User: The target's only tryptophan sits on a strand in the binding site, beside a stretch rich in aspartates. The target is a DUF2188 domain-containing protein from Eubacteriales, possibly just one domain of it, and the binder is an antibody Fv.

Target: MNREYAVYTEDAKIDGIYDNDQMDWFTDYKEAKDFAITKAKEEGTAVYLSEVDDGDFSDRPEVY

Starting design: VH: QVQLVQSGAEVKKTGSSVKVSCKASGYTFTQDLMHWVRQAPGQALEWMGHFNPKESIAKYNDKFKGRVTLTVDRSMSTAYMELSSLRSEDTAMYYCKTDLGRASYWGQGTMVTVSS VL: DIVMTQSPDSLAVSLGERATINCKSSQSLLKSLVSRDRLTWYQQKPGQPPKLLIYWGSTRASGVPDRFSGSGSGTDFTLTISSLQAEDVAVYYCQNVKSLPRTFGQGTKVEIK

Predicted starting complex, target first:
């Protein structure tokens, strides 16, 4: 029911599992996308944007 | 519906051990870290450690190193916290918690009372 | 370890008035060049587990009323309740979630004056 967006990098993993505390979460897609683009540009690394529905991550994150 | 249900209250003597269970439901147990947090009466919350149920790896607050053991039973979606060499200062409410998306889910708490 | 220090330890606020709680960290809670501060706020009512209010300094958790807001950055953070309601009587905690161990402030008890 609740749709959320997670923006993260590969180093958000801890021992093969994503650490929720190392992601940036949004309710607005455009805000999440703008954040991801900015983060990718400024940090020089791949940035993922995942759609999350009631805690369930989609299979296919956007990459920036 | 995510739910964490903990085992019942315990009364223990100093020097013994306690093992608290936390049964998870409503999400994929192996996808998220399980945290343990305690709170002595009238005191602040204190993070004890977390367990990665996917890789079976625990990380601990150094304050508790050597006395806390975190484990899981994946087939029963249940996490366990064992605290050994109990002292009166270990009297506290013990919580399990997990974070899914922008939400945080907590067990109801398990009161552990330690007396001489 | 990152030490989290809250002030005041307690406060009494008249119904409908503003409550302000401060939290200071011993180290910056910014994780990277472009990230939100790794700070959460919890509300805890008597006999209940903590409830997540604010994460990453200023983002309200789902279902949290608009009267709760978080502000600040780096080492200095504020939780504001713009118009205190009876159901807001609780102890409030800030938490470092930047690094291990996770650490909490000592708590701030909010009461109706």
């Amino acid at each position: 029911m609740n749709r959320e967006y997670a923006v993260y990098t590969e180093d958000a993993k801890i021992d093969g599992i994503y650490d929720n505390d190392q992601m940036d979460w949004f309710t607005d897609y455009k805000e999440a996308k703008d954040f991801a683009i900015t983060k990718a540009k400024e940090e020089g690394t791949a940035v993922y944007l995942s759609e999350v529905d009631d805690g369930d991550f989609s299979d296919r994150p956007e990459v920036y | 519906q995510v739910q964490l249900v903990q085992s019942g209250a315990e009364v223990k003597k100093t020097g013994s051990s306690v093992k608290v269970s936390c049964k998870a439901s409503g999400y994929t147990f192996t996808q998220d870290l399980m945290h343990w947090v305690r709170q002595a009466p009238g005191q602040a919350l204190e993070w004890m450690g977390h367990f990665n149920p996917k890789e079976s790896i625990a990380k601990y607050n150094d304050k508790f190193k050597g006395r806390v053991t975190l484990t899981v039973d994946r087939s029963m979606s249940t996490a366990y916290m064992e605290l050994s060499s109990l002292r009166s200062e270990d009297t506290a409410m013990y919580y399990c918690k997990t974070d899914l998306g922008r939400a945080s889910y907590w067990g109801q708490g398990t009161m552990v009372t330690v007396s001489s | 370890d990152i030490v989290m220090t809250q002030s005041p330890d307690s406060l009494a606020v008249s119904l409908g008035e503003r409550a302000t709680i401060n939290c200071k960290s011993s180290q910056s809670l910014l994780k990277s060049l472009v990230s939100r501060d790794r700070l959460t706020w919890y509300q805890q009512k008597p006999g209940q587990p903590p409830k997540l209010l604010i994460y990453w300094g200023s983002t309200r958790a789902s279902g949290v009323p608009d009267r709760f807001s978080g502000s600040g950055s780096g080492t200095d953070f504020t939780l504001t309740i713009s118009s205190l309601q009876a159901e807001d009587v609780a102890v409030y905690y800030c938490q470092n979630v930047k690094s291990l161990p996770r650490t909490f402030g000592q708590g701030t008890k909010v009461e109706i004056k």

How does the binder sit on it?

Model: Every structure and binding effect here is computed, not measured. Numbering runs sequentially along each chain; binder residues carry VH or VL, and unprefixed residues are the target's. VH covers the loop from Asp15 to Asn20 and reaches Glu4 and Trp25. VL meets Asp19 through Phe26 and the helix from Phe35 to Glu43.

User: What's the effect of VH aspartate 32 to glutamine?

Model: Positive, as predicted. The aspartate in CDR-H1 only grazes Ile17, whereas glutamine hydrogen-bonds to the Gly55 backbone. Shedding a negative charge near an acidic surface may also help. This becomes the running best.

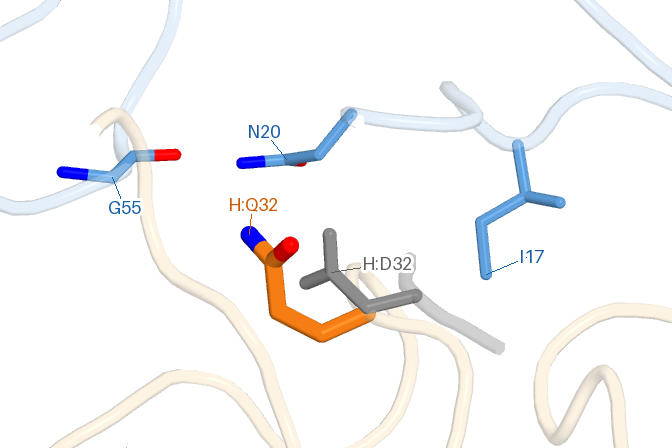
VH aspartate 32 to glutamine, with the old side chain gray, the new one orange, and target Ile17, Asn20 and Gly55 blue. In every panel, a dashed line is a polar contact in that particular model; only those that persist from model to model count as bonds in the text.

User: Could VH alanine 103 to serine, VL valine 34 to phenylalanine and VL tryptophan 56 to methionine give a tighter hold?

Model: Yes, a tighter predicted hold. VL Val34 lies against the helix; phenylalanine keeps Phe35 and Kept contact with Lys39 while reaching Val7, Tyr8, Thr9, Met23 and Asp24. VL residue 56 trades Asp21 and Trp25 for Gln22 and Met23, and VH residue 103 makes no lasting contact either way. The ring's broader packing may help, though its share isn't isolated. All three are carried forward.

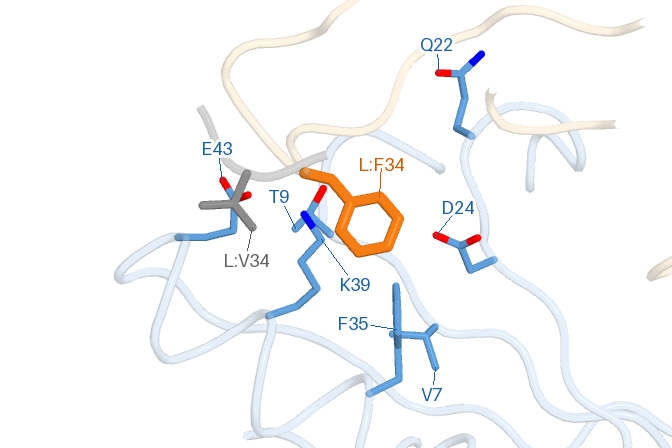
VL valine 34 to phenylalanine near Val7, Thr9, Asp24, Phe35 and Lys39, with the old binder overlaid on the new pose.

User: What do VH aspartate 99 to asparagine, VH arginine 102 to glycine and VL threonine 59 to aspartate do to binding?

Model: Nothing notable; predicted binding holds steady. VH Asn99 replaces a like-charge encounter with a hydrogen bond to Asp21. VH Gly102 loses the Glu4 salt bridge and Trp25 packing but keeps its backbone bond to Glu4. VL Asp59 puts negative charge beside Asp24. Gains and losses may cancel, and the running best stays.

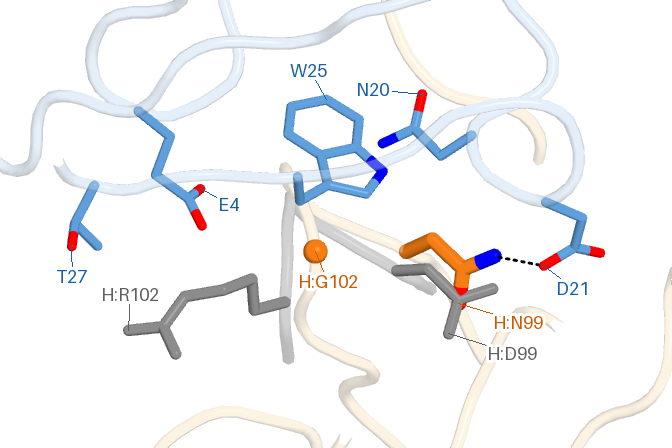
VH arginine 102 to glycine and aspartate 99 to asparagine, near Glu4, Asn20, Asp21 and Trp25.

User: With VH glutamine 32 to asparagine, VH leucine 100 to asparagine and VL arginine 36 to tyrosine, would the binder lose grip?

Model: No, its modelled grip tightens. VL Tyr36 gives up arginine's Asp24 salt bridge but bonds to Asp24 through its backbone and packs against Phe26 and Phe35, plausible partners for a ring. VH Asn100 hydrogen-bonds to the Asp54 backbone, where leucine rested against Gly55. VH Asn32 loses the Gly55 bond, but VH Gln31 now binds Gly55 and Asp56. The three share the credit and enter the running best.

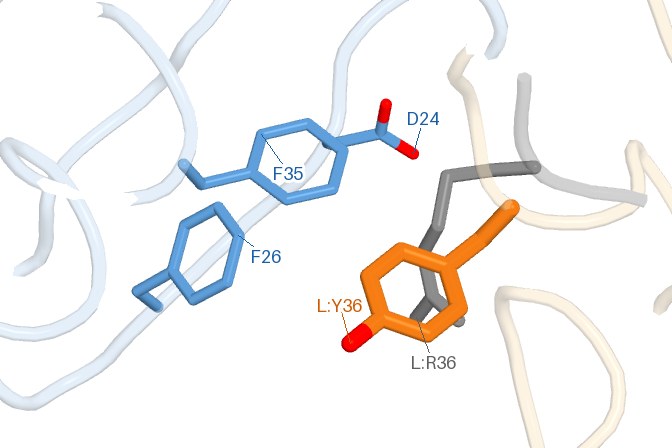
VL arginine 36 to tyrosine near Asp24, Phe26 and Phe35, with the old binder overlaid on the new pose.

User: Does a variant with VH aspartate 99 to asparagine, VH asparagine 100 to leucine and VL tyrosine 36 to threonine hold on as well as before?

Model: No, it is predicted to hold less well. VL Thr36 bonds to Asp24 but no longer reaches either phenylalanine. VH Leu100 loses the Asp54 bond, and VH Gln31 lets go too. New bonds from VH Asn99 to Asn20 and Asp21 apparently don't compensate, so the variant is dropped.

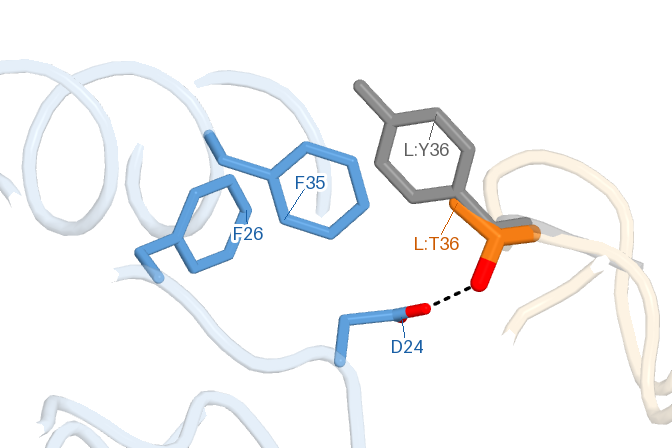
VL tyrosine 36 to threonine beside Asp24, Phe26 and Phe35.

User: What's the effect of VL phenylalanine 34 to histidine?

Model: Neutral, by prediction. In the running best, the phenylalanine now lies along Phe35, Thr38, Lys39, Glu42 and Glu43. Histidine keeps most of that packing and the backbone bonds to Lys39 and Glu43, and adds a hydrogen bond to Glu42. Either ring seems to suit the helix; phenylalanine stays.

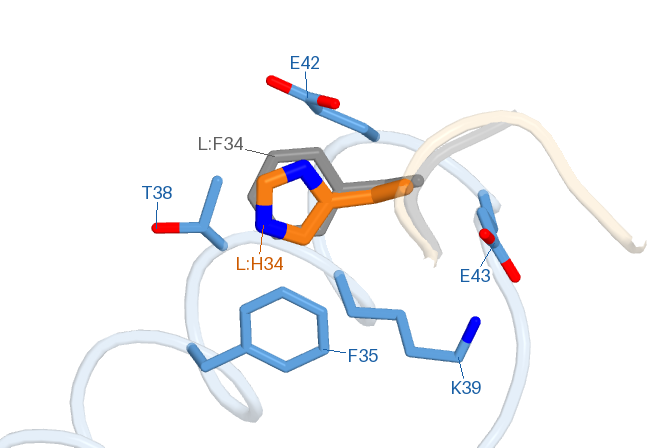
VL phenylalanine 34 to histidine against Phe35, Thr38, Lys39, Glu42 and Glu43.

User: Could VL serine 32 to histidine tighten the hold?

Model: No, the computed hold stays similar. Serine hydrogen-bonds to Lys39 and Glu43; histidine bonds to Lys39 and Asp11 and rests against Glu43. That looks like an even exchange, and serine remains.

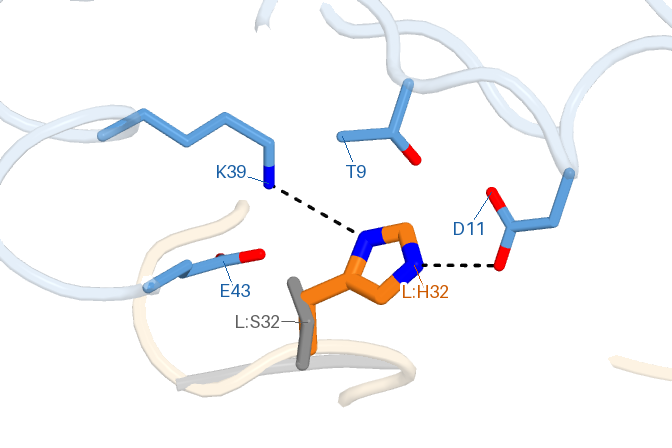
VL serine 32 to histidine near Asp11, Lys39 and Glu43.

User: What do VL leucine 33 to isoleucine, phenylalanine 34 to proline and arginine 102 to glutamate do?

Model: They greatly weaken predicted binding and are discarded. No reliable pose emerges, so only the old contacts offer clues. VL Leu33 and VL Phe34 hold the helix through backbone bonds, and proline has no amide hydrogen to donate. VL Arg102 pairs with Asp19 and Asp21, which would probably repel glutamate.

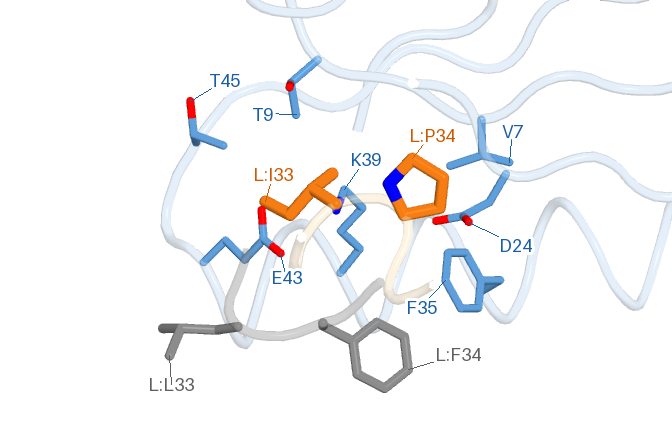
VL phenylalanine 34 to proline and leucine 33 to isoleucine near Phe35, Lys39 and Glu43, with the variant overlaid on the earlier pose.

User: Would VL serine 32 to aspartate, arginine 38 to lysine and leucine 100 to valine loosen the grip?

Model: Yes, the expected grip loosens. VL Asp32 gains a salt bridge to Lys39 but sits near the like charges of Asp11 and Glu43. VL Lys38 keeps arginine's Asp24 salt bridge and Met23 backbone bond, yet loses the bond to the Asp21 backbone. VL Val100 gives up a faint touch on Ile14. Repulsion and the missing bond are plausible causes; none of the three is kept.

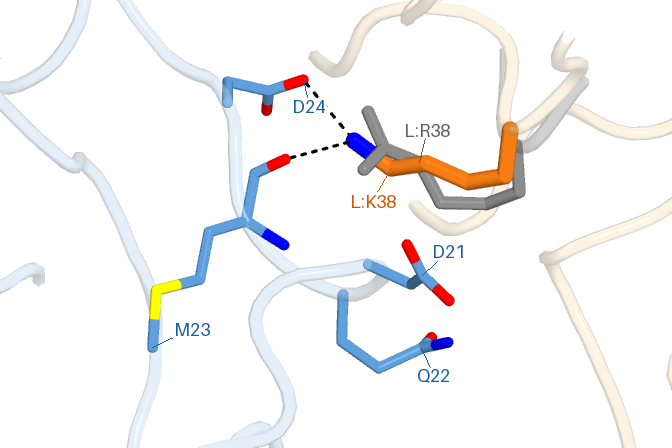
VL arginine 38 to lysine beside Asp21, Gln22, Met23 and Asp24.

User: With VH glutamate 55 to leucine, VH isoleucine 57 to leucine and VL arginine 38 to tyrosine, does it hold on as well?

Model: No, far less well in the prediction. Both VH leucines lie against Asp15, as the isoleucine did. VL Tyr38 merely packs against Gln22, losing the Asp24 salt bridge and both backbone bonds. Losing that network is the likeliest cause, though it isn't tested alone. The running best stands.

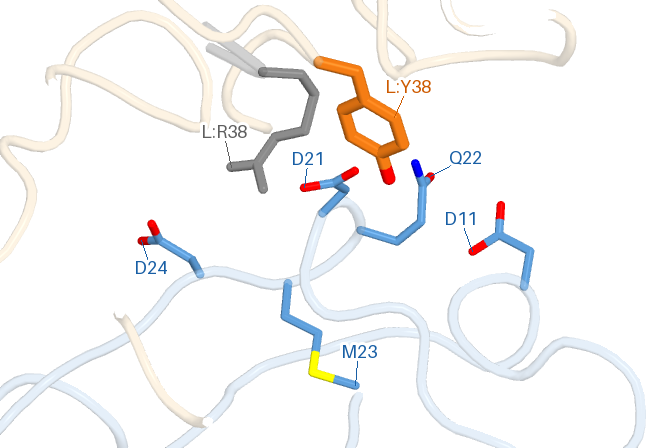
VL arginine 38 to tyrosine near Asp21, Gln22, Met23 and Asp24.

User: What's the effect of VH arginine 102 to serine?

Model: Neutral, as modelled. Serine loses the salt bridge, by now with Asp21, but retains Trp25 packing and the backbone bond to Glu4, and adds another hydrogen bond to Glu4. Together with the glycine variant, this suggests the charge is dispensable. Arginine stays nonetheless.

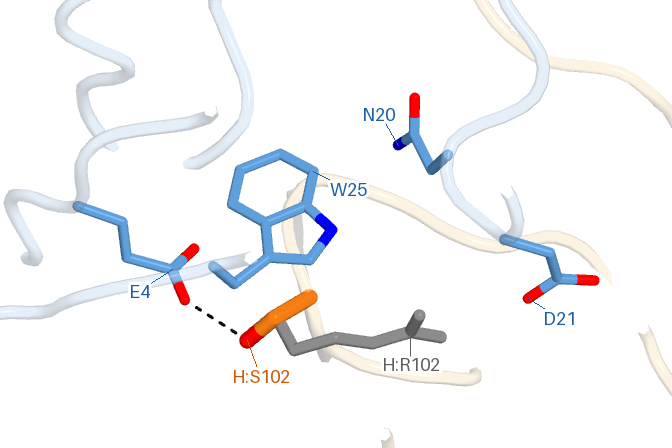
VH arginine 102 to serine near Glu4, Asp21 and Trp25.

User: Could VH glycine 101 to asparagine give a tighter hold?

Model: No, a looser predicted hold. Glycine's backbone bonds to Asn20; asparagine loses that and leans on Glu4. The bonds from VH Asn100 to Asp54 and VH Gln31 to Gly55 also vanish, suggesting that a side chain here displaces CDR-H3. Glycine is retained.

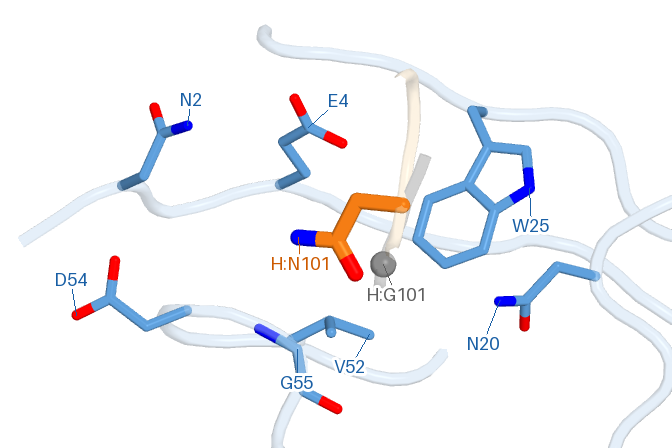
VH glycine 101 to asparagine near Glu4, Asn20, Asp54 and Gly55.

User: What do VH asparagine 52 to valine, VL methionine 56 to histidine and VL arginine 102 to serine do?

Model: They sharply weaken computed binding, leaving no trustworthy pose, and are dropped. Valine's side chain cannot reproduce the bond from VH Asn52 to the Asp15 backbone, and serine cannot form salt bridges with Asp19 and Asp21. VL Met56 packs against Asp24 and Trp25 in the running best, but histidine's fit is unknown. Both variants replacing VL Arg102 lose the pose, which hints at its importance without isolating it.

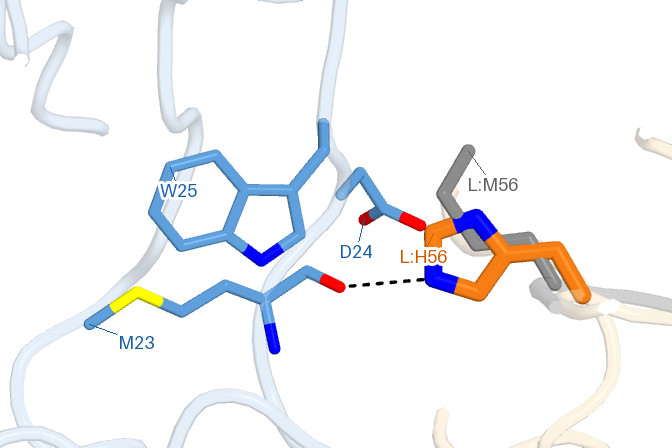
VL methionine 56 to histidine near Met23, Asp24 and Trp25.

User: Would VL phenylalanine 34 to leucine, serine 35 to asparagine and tyrosine 36 to aspartate lose grip?

Model: Yes, the modelled grip loosens. VL Leu34 packs only against Glu42, and VL Asp36 swaps its contacts with Asp24, Phe26 and Phe35 for a salt bridge to Lys39. VL Asn35 bonds to Lys39 and Glu42, which serine never did. These polar gains apparently cannot replace the rings' packing, so the running best is unchanged.

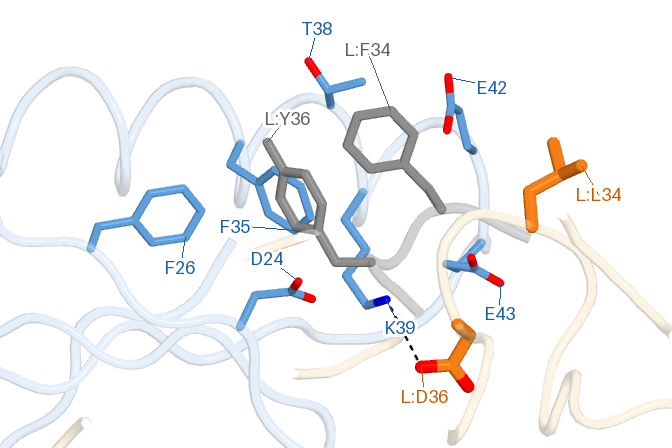
VL phenylalanine 34 to leucine and tyrosine 36 to aspartate near Phe26, Phe35, Lys39 and Glu42.

User: With VH glutamine 31 to arginine, VL tyrosine 36 to threonine and VL methionine 56 to tryptophan, does it hold as well as before?

Model: No, it is expected to hold far less well. VH Arg31 forms a salt bridge with Asp56 but loses Gly55. VL Thr36 again bonds to Asp24 and misses both phenylalanines. VL Trp56 keeps methionine's packing partners and adds a bond to the Asp21 backbone. These contacts don't fully explain so large a drop. The variant is set aside.

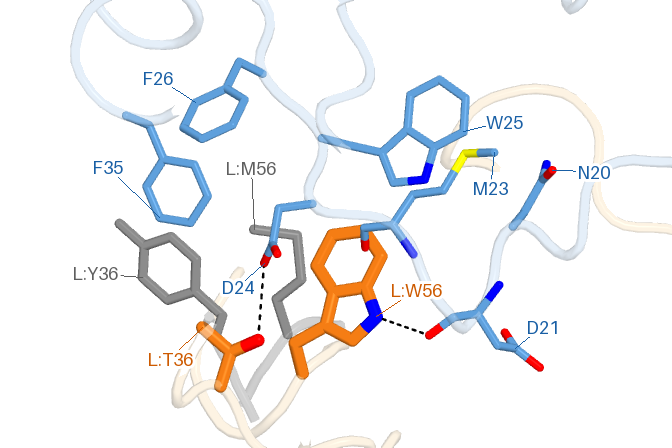
VL methionine 56 to tryptophan and tyrosine 36 to threonine near Asp21, Asp24, Trp25, Phe26 and Phe35.

User: What's the effect of VH lysine 59 to aspartate?

Model: Neutral, the prediction says. The Asp15 salt bridge disappears, and aspartate finds no stable partner. Nearby, VH Asn52 gains a bond to the Ile14 backbone and VH Pro53 settles against Ile17, perhaps compensating. Lysine stays.

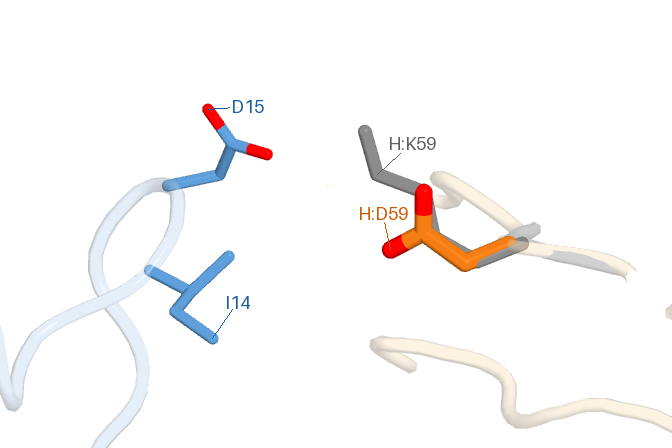
VH lysine 59 to aspartate near Ile14 and Asp15.

User: Could VH proline 53 to leucine tighten the hold?

Model: No, the predicted hold is looser. Proline only brushes Ile17, and leucine makes no lasting contact. However, VH Leu33 loses Ile17 and VH Gln31 loses Gly55 and Asp56, so proline may help by shaping CDR-H2 and positioning its neighbours. It is retained.

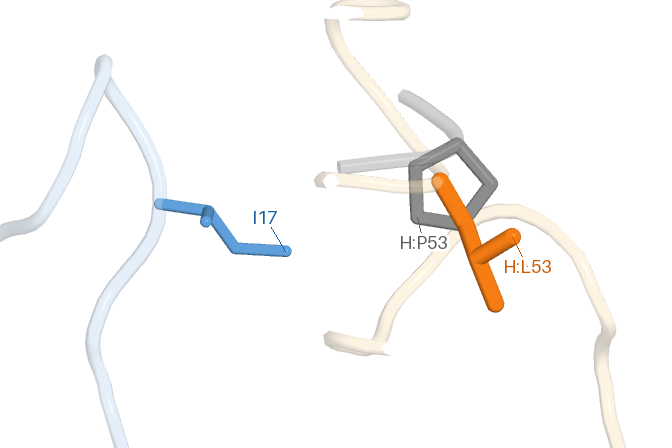
VH proline 53 to leucine near Ile17.

User: Which design comes out best overall?

Model: The fourth variant, with a confidently modelled interface and far better predicted binding than the start. It carries VH Asn32, Asn100 and Ser103, and VL Phe34, Tyr36 and Met56.

Final design: VH: QVQLVQSGAEVKKTGSSVKVSCKASGYTFTQNLMHWVRQAPGQALEWMGHFNPKESIAKYNDKFKGRVTLTVDRSMSTAYMELSSLRSEDTAMYYCKTDNGRSSYWGQGTMVTVSS VL: DIVMTQSPDSLAVSLGERATINCKSSQSLLKSLFSYDRLTWYQQKPGQPPKLLIYMGSTRASGVPDRFSGSGSGTDFTLTISSLQAEDVAVYYCQNVKSLPRTFGQGTKVEIK

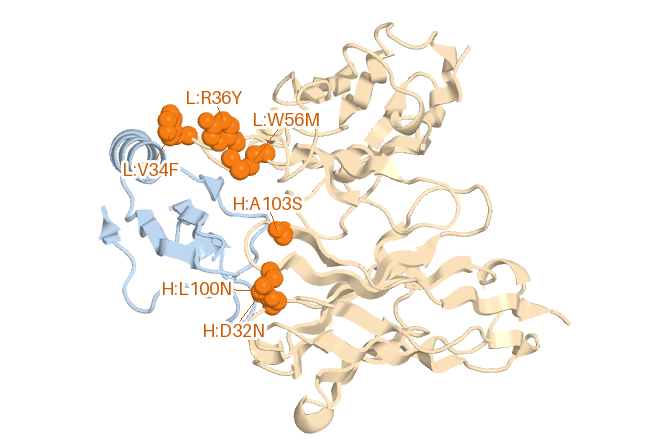
The final complex, with the target pale blue, the binder pale orange and side chains differing from the start as orange spheres.

User: What does this target want from a binder?

Model: The predictions favor arginine at VL 38, for Asp24 and the neighbouring backbone, and at VL 102, for Asp19 and Asp21. They favor rings in CDR-L1: phenylalanine or histidine at VL 34 along the helix, and tyrosine at VL 36 against Phe26 and Phe35. Serine or histidine suits VL 32, and methionine at VL 56 covers Asp24 and Trp25. Most of these preferences are inferred from grouped substitutions.

On VH, they favor neutral amides at 31, 52 and 100 for bonding to the target's backbone, an uncharged residue at 32, and Pro53 and Gly101, probably for loop shape. The salt bridges from VH 59 and VH 102 appear optional.

They argue against acidic side chains facing the target's carboxylates, proline at VL 34, smaller non-aromatic replacements for the CDR-L1 rings, and added bulk at VH 101.